# A nanobody against an actinomycete MoaD/ThiS family protein

The nanobody covers a surface of its target, a MoaD/ThiS family protein from Actinomycetes, that runs from a loop near the N-terminus, across a β-sheet and out to the C-terminal tail. Hydrophobic side chains lie there among charged ones and exposed backbone.

Target sequence: MPHLIVPGSWHNVTSGKVRSELPAANLRELLDTFVRSHPEAGYRLYSPAGELLPYHLFLVDGEQVPRTTPADDVELAPGSRVEIIAPLAGG

Starting nanobody: QLQLVESGGGLVQAGGSLRLSCTASGSTDAMGWFRQGPGKEREFVAYINWDVDSIYYADSVKGRFTISRDNAKNTLYLQMNSLKSEDTAVYYCAADPAGSDSVGLVWGKGTRVTVSS

Co-folded model of the target and the binder:
Amino acid sequence: MPHLIVPGSWHNVTSGKVRSELPAANLRELLDTFVRSHPEAGYRLYSPAGELLPYHLFLVDGEQVPRTTPADDVELAPGSRVEIIAPLAGG
Amino acid sequence: QLQLVESGGGLVQAGGSLRLSCTASGSTDAMGWFRQGPGKEREFVAYINWDVDSIYYADSVKGRFTISRDNAKNTLYLQMNSLKSEDTAVYYCAADPAGSDSVGLVWGKGTRVTVSS
Repeated sequence: MPHLIVPGSWHNVTSGKVRSELPAANLRELLDTFVRSHPEAGYRLYSPAGELLPYHLFLVDGEQVPRTTPADDVELAPGSRVEIIAPLAGG
Repeated sequence: QLQLVESGGGLVQAGGSLRLSCTASGSTDAMGWFRQGPGKEREFVAYINWDVDSIYYADSVKGRFTISRDNAKNTLYLQMNSLKSEDTAVYYCAADPAGSDSVGLVWGKGTRVTVSS
């Protein structure tokens, strides 16, 4: 299963859980699955309409995901590692 | 409030080395380096998260750059070896602000690296 690592600044919305192993075939599924378990993380990731906000950097297997690539086009393999980095434009 | 101060930039010949430093004035669990070349967007270079012991590098710098930190000095380093003209950029230190009042990366002012022919 893919591994998800969330920013340390999210500690209040994850109850201190930094790592998760979640079933997902792509980045969008991974994020959706995580948010089902941690609904408050959804406010940091998605607009009210459910669109992924452009503020976080995603590193998948050591590579930055381009901002122009839809999250459901970012395929994950068994054992993929995904790290979410705090927003580049903070606020 | 977390503040970051970079140093170590300069002019270097291709094939040379530099070490960048970034001292943080507060607590953080993750830091990284980004860079912005002339006419380009700011791009990822390297990132370290010592809460989960992860280290990442951009493909363009793998094998040449090493990110590290000194906890006692609250200082992040970027050792840059085998420098190329493509590495010319302003290098920015960034940190995860680990707090409820700020959700974005905290940035330093940057340090300029110029790699000549």

All structures and binding effects described here are computed, not measured. Residues are numbered sequentially along each chain, without an antibody numbering scheme. Each round makes substitutions in the binder and is compared with the parent, the best design up to that point.

## The sheet face and its neighbouring loop

Round 1 puts aspartate in place of Ser54, isoleucine in place of Tyr56 and aspartate in place of Ser100. The mutant is predicted to bind far less avidly than the parent. In the parent, Ser54 and Tyr56 both hydrogen-bond to target Glu83, and the tyrosine also rests against target Leu59 and Gly62, while binder Ser100 has no lasting partner. The variant cannot be placed reliably. A carboxylate beside target Glu83 is a plausible cause, although no substitution is tested alone.

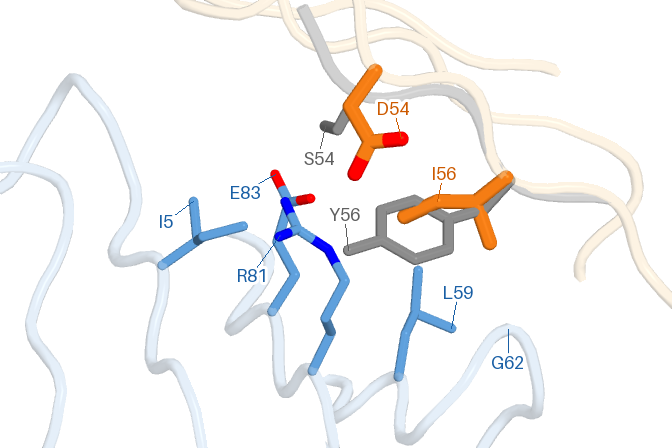
Isoleucine in place of Tyr56 and aspartate in place of Ser54, laid onto the parent's pose near target Leu59, Gly62 and Glu83, with old side chains gray, new ones orange and target residues blue. These views use one predicted model apiece and draw its polar contacts as dashes; some don't hold up in repeat predictions, and the text doesn't count them.

In round 2, with glycine in place of Tyr47, the binder is expected to bind much more loosely. The tyrosine lies against target Ile85, and without it no dependable binding arrangement emerges. Glycine presumably leaves this hydrophobic spot uncovered and may also loosen the binder's own strand.

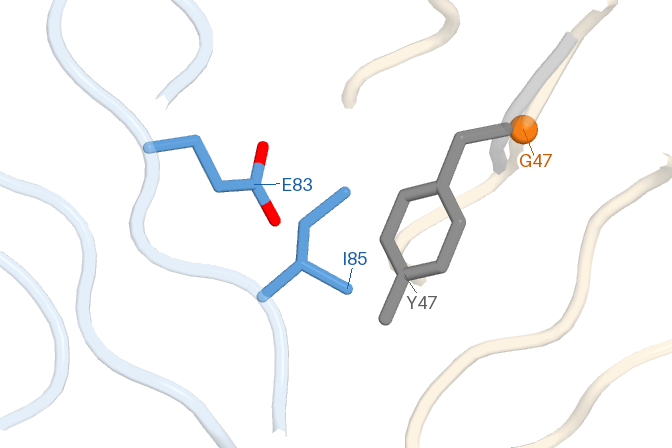
Glycine in place of Tyr47, laid onto the parent's pose beside target Glu83 and Ile85.

Introducing arginine in place of Gly99 in round 3 is predicted to leave binding about the same. The glycine only grazes target Ser9, and the arginine only grazes target Gly8 and His11. Elsewhere, small packing gains accompany a lost hydrogen bond between binder Asp96 and target Ser9. The position looks peripheral, and the parent stays.

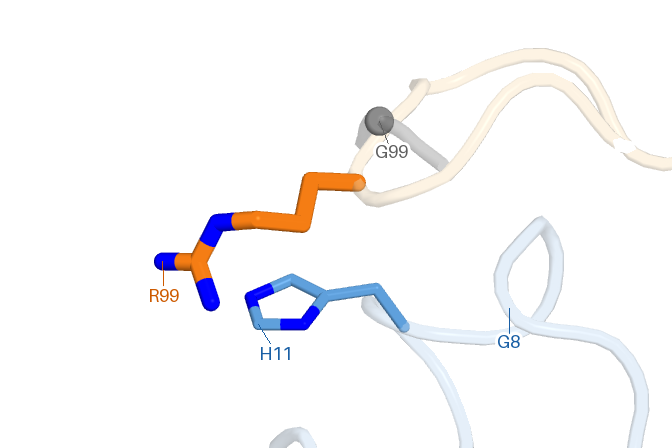
Arginine in place of Gly99 near target Gly8 and His11, with the parent laid onto the new pose.

Round 4 combines arginine in place of Tyr47, tryptophan in place of Asn49 and phenylalanine in place of Asp96. This mutant is expected to bind far less avidly. The parent's Tyr47 covers target Ile85, its Asn49 hydrogen-bonds to target Glu83, and its Asp96 hydrogen-bonds to target Gly8 and Ser9. Charge now sits at a hydrophobic site and bulky rings at polar ones, any of which could explain why no credible complex forms in the model.

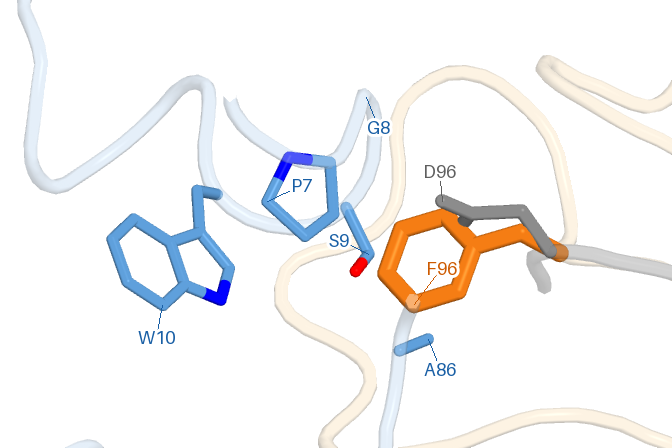
Phenylalanine in place of Asp96, laid onto the parent's pose near target Pro7, Gly8, Ser9 and Trp10.

## The C-terminal tail

After round 5 puts tryptophan in place of Leu105, the binder is predicted to bind more loosely. The leucine fits against target Ile85 and Ala86 while its backbone hydrogen-bonds to that of target Pro87. The variant's placement is uncertain, but the indole may be too large to let the backbones meet.

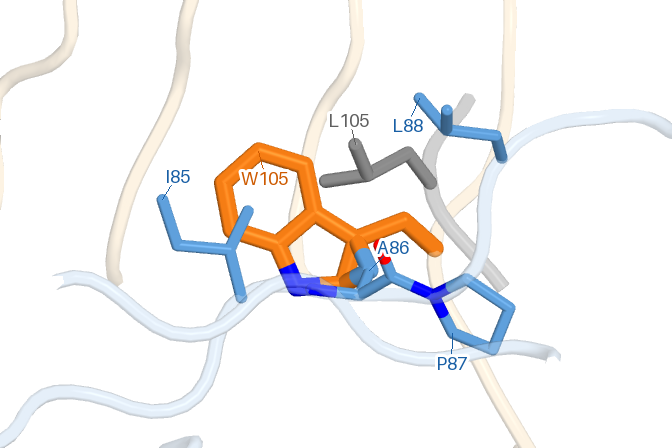
Tryptophan in place of Leu105 beside target Ile85, Ala86, Pro87 and Leu88.

Introducing tyrosine in place of Leu105 in round 6 also lowers predicted binding. Again, no well-defined arrangement replaces the leucine's contacts with the tail, suggesting that a branched aliphatic side chain fits here better than a rigid ring.

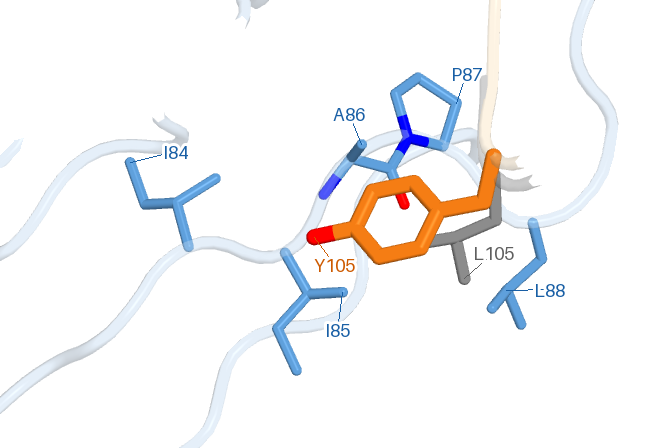
Tyrosine in place of Leu105, laid onto the parent's pose along target Ile84 to Leu88.

## The patch around target Val18 and Arg19

Round 7 puts aspartate in place of Val52, and the mutant is expected to bind less avidly than the parent. The valine nestles against target Ile5 and Arg19, whereas the variant has no trustworthy position on the target. Aspartate could in principle pair with the arginine, but the hydrophobic contact appears to be worth more.

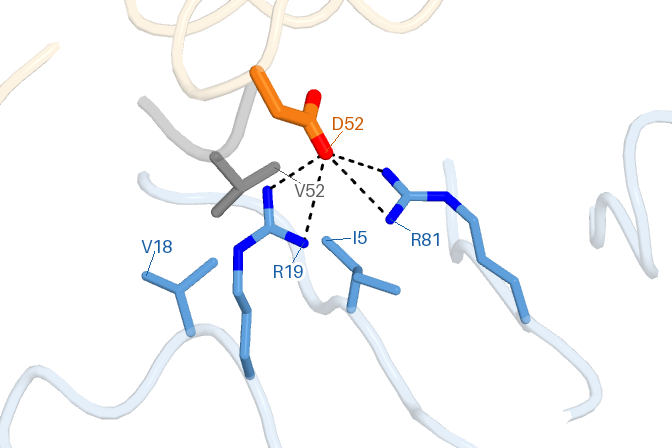
Aspartate in place of Val52 among target Ile5, Val18, Arg19 and Arg81.

With glycine in place of Asp51 in round 8, the binder is predicted to bind about as before. The aspartate merely brushes target Val18, and glycine makes no consistent contact, so little seems to be lost. The starting design remains the parent.

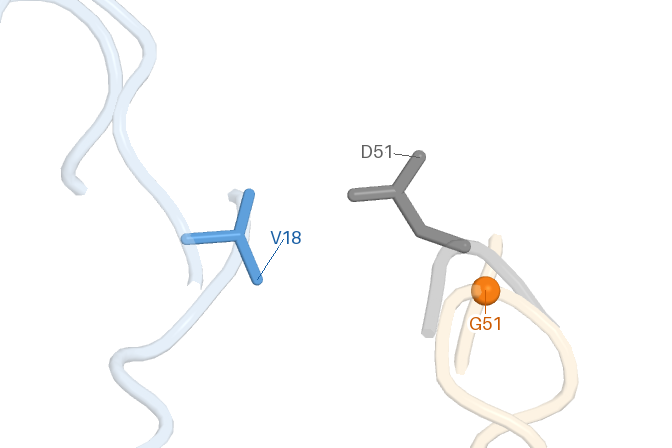
Glycine in place of Asp51 beside target Val18.

## The binder's CDR loops across the site

Round 9 introduces arginine in place of Pro97, proline in place of Ala98 and alanine in place of Val103, which together raise predicted binding. Val103 only skims target Arg44, Ala86 and Pro87, whereas Ala103 sits against that arginine and hydrogen-bonds through its backbone to target Trp10. The smaller side chain may let CDR3 approach more closely, though the round cannot apportion credit. Binder Arg97 and Pro98 hardly reach target Gly8 and Ser9, and contacts from binder Phe44 to target Leu59 and from binder Leu105 to target Ile85 lapse. This variant becomes the parent.

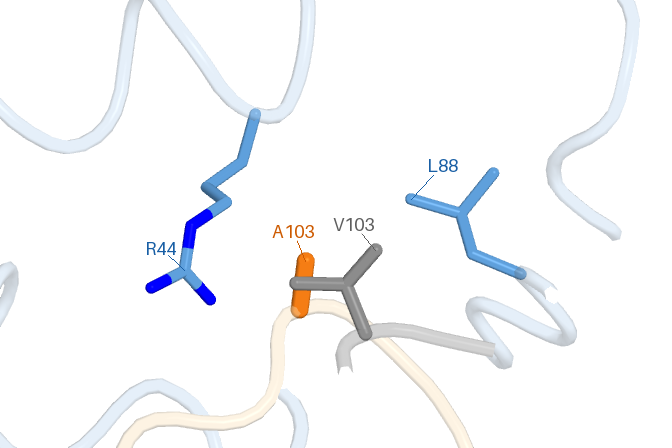
Alanine in place of Val103 near target Arg44 and Leu88.

Round 10 puts phenylalanine in place of Tyr56, threonine in place of Ser100 and leucine in place of Ala103. The mutant is predicted to bind far less avidly, and its docking is unresolved. Phenylalanine lacks the hydroxyl that tyrosine offers target Glu83, and leucine may crowd the approach to target Trp10 and Arg44. Binder Ser100 has only glancing contacts to lose, but the effects cannot be separated.

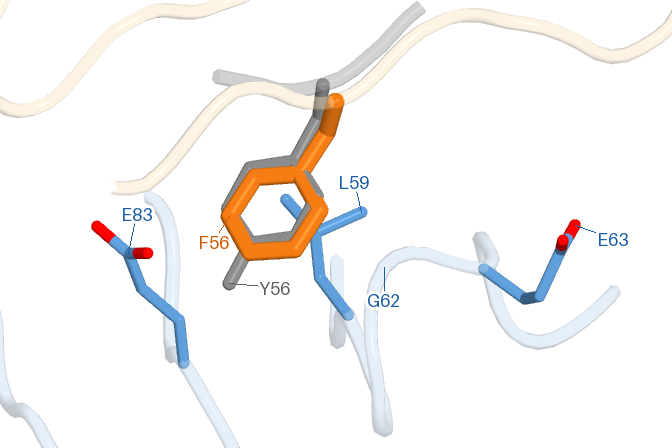
Phenylalanine in place of Tyr56 near target Leu59, Gly62, Glu63 and Glu83.

After round 11, with isoleucine in place of Tyr47, methionine in place of Asp96 and glutamine in place of Arg97, the binder is expected to bind much more loosely. No reliable complex is obtained. Methionine cannot reproduce the aspartate's hydrogen bonds to target Gly8 and Ser9, and isoleucine may fall short of target Ile85. Losing the arginine could contribute too.

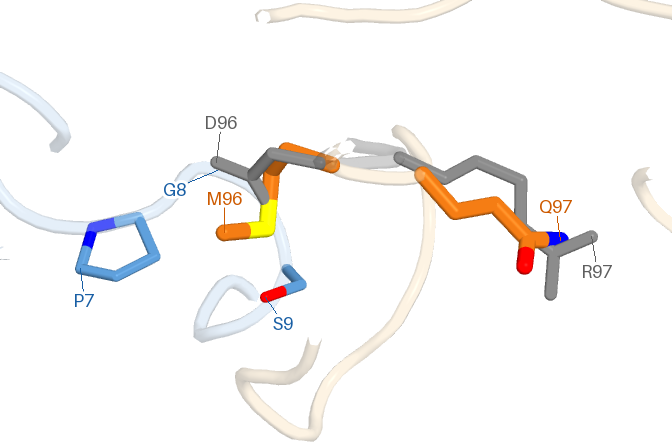
Methionine in place of Asp96 and glutamine in place of Arg97, laid onto the parent's pose near target Pro7, Gly8 and Ser9.

Introducing leucine in place of Asp51 in round 12 raises predicted binding. In this parent, the aspartate's backbone hydrogen-bonds to target Arg19. Leucine instead settles against target Val18, and the backbone of binder Ser102 gains a hydrogen bond to target Ser9. Since glycine is neutral here in the earlier parent, the benefit probably comes from added hydrophobic contact more than from removing a charge. Leu51 is carried forward.

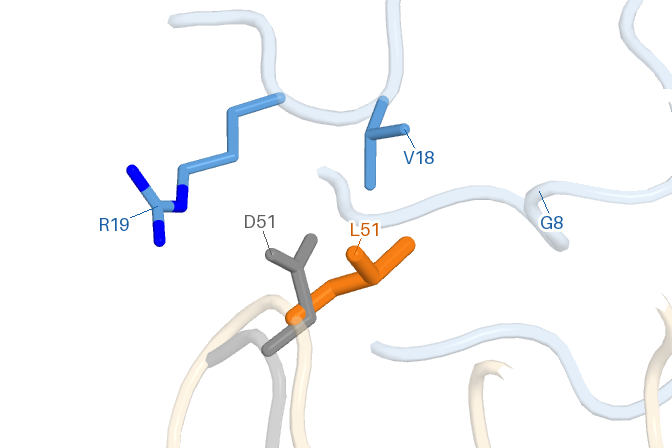
Leucine in place of Asp51 near target Gly8, Val18 and Arg19.

## CDR3 between the target's N-terminal loop and tail

Round 13 puts proline in place of Arg97, restoring the starting residue. The mutant is expected to bind far less avidly than the parent. Both residues only graze target Gly8 and Ser9, so direct contacts do not explain the drop. Binder Ser102 loses its hydrogen bond to target Ser9, and binder Leu105 trades its backbone bond with target Ala86 for packing contacts. Proline may be restricting the shape of CDR3.

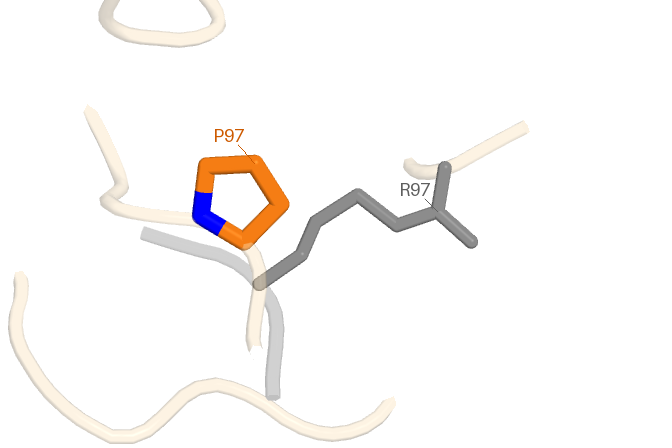
Proline in place of Arg97, with no target residue close enough to be drawn.

With phenylalanine in place of Leu105 in round 14, the binder is predicted to bind more loosely. The ring keeps contact with target Pro87 and adds target Ile85, while the backbone hydrogen bond moves from target Ala86 to Pro87. Meanwhile, binder Asp96 loses contact with target Pro7 and the backbone of target Ser9. Extra bulk at the tail appears to disturb the fit elsewhere.

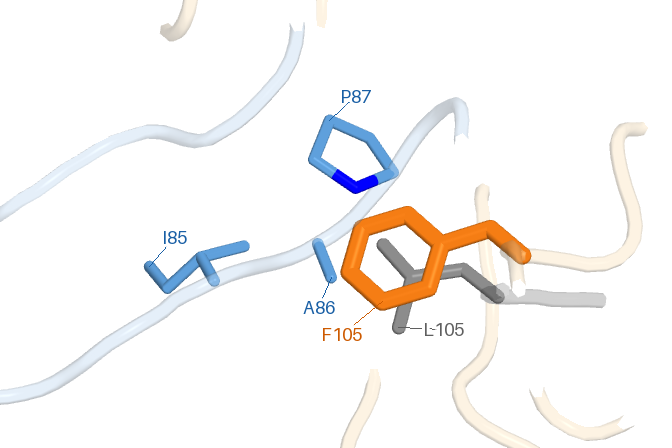
Phenylalanine in place of Leu105 beside target Ile85, Ala86 and Pro87.

Round 15 introduces leucine in place of Val52, serine in place of Gly104 and proline in place of Leu105. Predicted binding falls sharply, and the binder's position becomes uncertain. Proline has no amide hydrogen, which could break the backbone pairing with target Ala86. The other substitutions add bulk where valine meets target Ile5 and Arg19 and where glycine skirts the tail, so the cause may be shared.

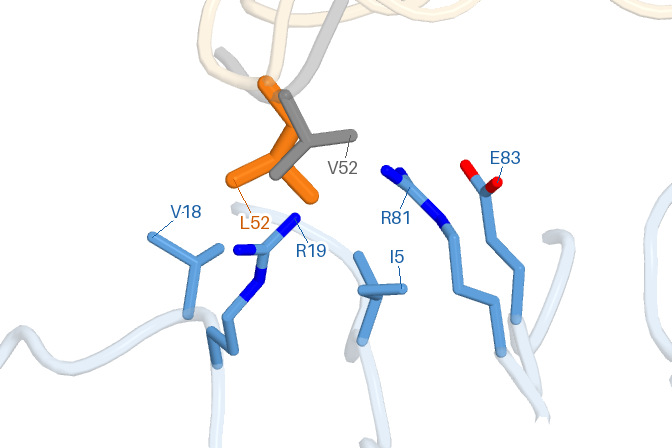
Leucine in place of Val52 near target Ile5, Val18 and Arg19.

Round 16 puts valine in place of Asp96, and the mutant is predicted to bind far less avidly. The aspartate touches target Pro7 and hydrogen-bonds to the backbone of target Gly8 and Ser9 as well as to the serine's side chain. Valine's side chain can accept no such bonds, and the variant finds no convincing fit. This single change points to the carboxylate as an anchor.

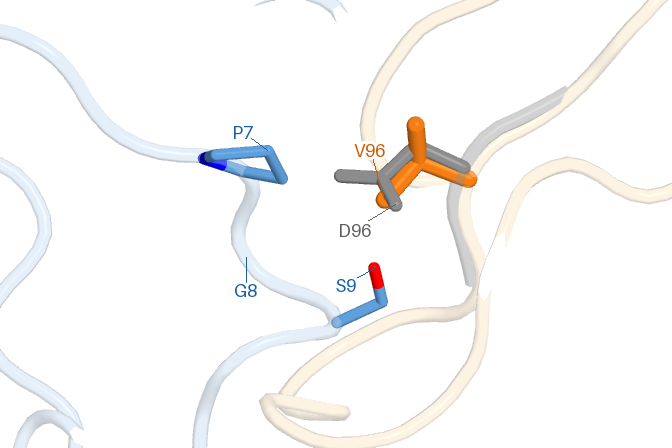
Valine in place of Asp96, laid onto the parent's pose beside target Pro7, Gly8 and Ser9.

After round 17 puts tyrosine in place of Arg97, the binder is expected to bind more loosely. Tyrosine, like arginine, scarcely meets target Ser9. Binder Pro98 gains a backbone hydrogen bond to target His11, but binder Phe34 shifts from target Leu57 and Pro87 to Leu88. As with proline, the effect seems indirect.

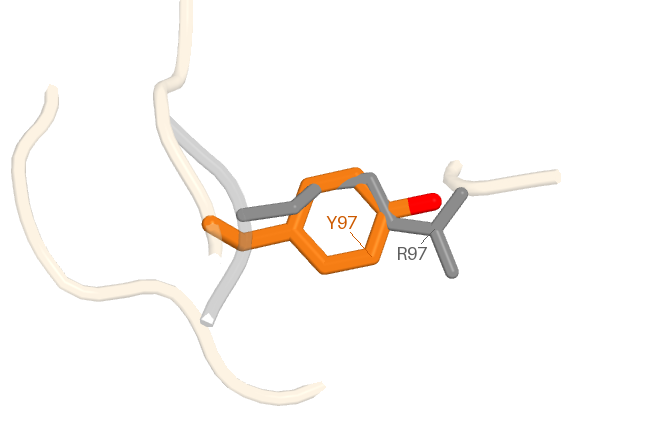
Tyrosine in place of Arg97, with no target residue near enough to show.

Introducing alanine in place of Pro98 in round 18 raises predicted binding. Neither residue holds a contact with the target, and the changes elsewhere are losses, including a hydrogen bond from binder Asp101 to target Asn12. The contacts therefore do not explain the gain, though alanine may relax the loop. This return to the starting residue is kept.

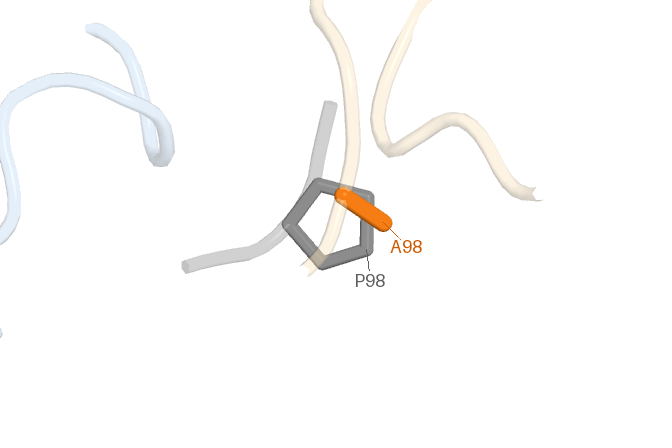
Alanine in place of Pro98, with no target residue within drawing range.

Round 19 combines histidine in place of Asp29, asparagine in place of Ser102 and tyrosine in place of Leu105. The mutant is expected to bind far less avidly than the parent. Histidine makes fuller contact with target Gly8, but asparagine loses the serine's backbone hydrogen bonds to target Ser9 and Arg44. Tyrosine lies along the tail without the leucine's backbone bonds to target Ala86 and Pro87, and the salt bridge from binder Asp101 to target Arg44 also goes. Whichever substitution is responsible, added packing apparently cannot replace this polar network.

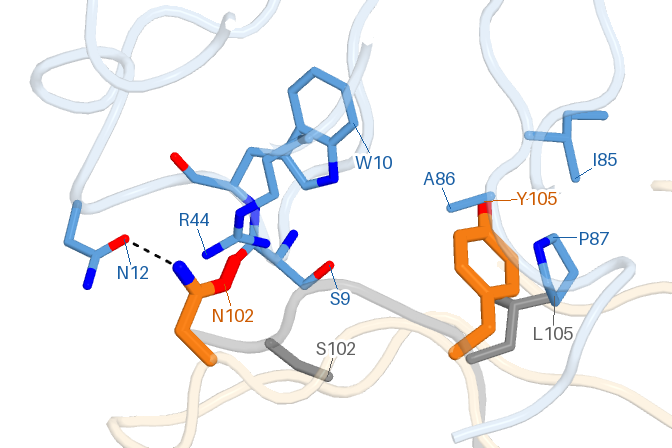
Tyrosine in place of Leu105 and asparagine in place of Ser102 near target Ser9, Arg44, Ile85, Ala86 and Pro87.

## The whole interface

The best design comes from round 18 and differs from the start by leucine in place of Asp51, arginine in place of Pro97 and alanine in place of Val103. It is predicted to bind far better than the start, with moderate confidence in the modelled interface.

Final nanobody: QLQLVESGGGLVQAGGSLRLSCTASGSTDAMGWFRQGPGKEREFVAYINWLVDSIYYADSVKGRFTISRDNAKNTLYLQMNSLKSEDTAVYYCAADRAGSDSAGLVWGKGTRVTVSS

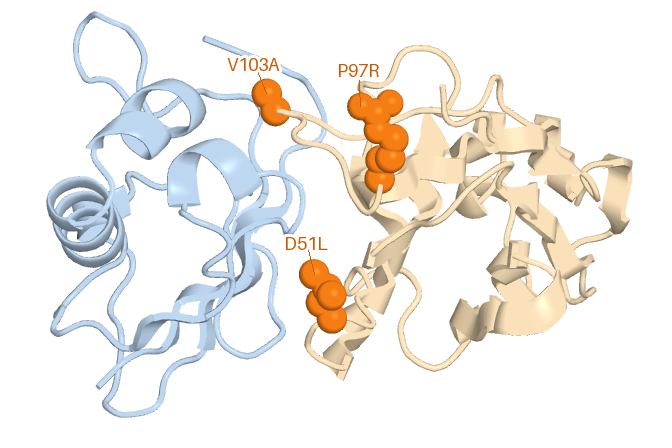
The final complex, with the target pale blue, the binder pale orange and side chains that differ from the start as orange spheres.

On the sheet side, the predictions favor binder Tyr47 over target Ile85, and aliphatic residues at binder positions 51 and 52 against target Val18, Ile5 and Arg19. Neutral hydrogen-bond donors, binder Asn49, Ser54 and Tyr56, surround target Glu83, although these are tested only in combinations. Binder Phe34, Phe44 and Trp107 add packing, and binder Lys62 and Asp101 add salt bridges, all untested.

In CDR3, the predictions favor aspartate at 96 facing target Gly8 and Ser9, arginine at 97 despite its scant contact, and alanine over proline at 98. Leucine is preferred at 105, where the backbone pairs with the target's tail, and small residues at 102 to 104 are supported less directly. They disfavor aromatic rings at binder position 105, proline or tyrosine at 97, a hydrophobic residue at 96, aspartate at 52 and glycine at 47.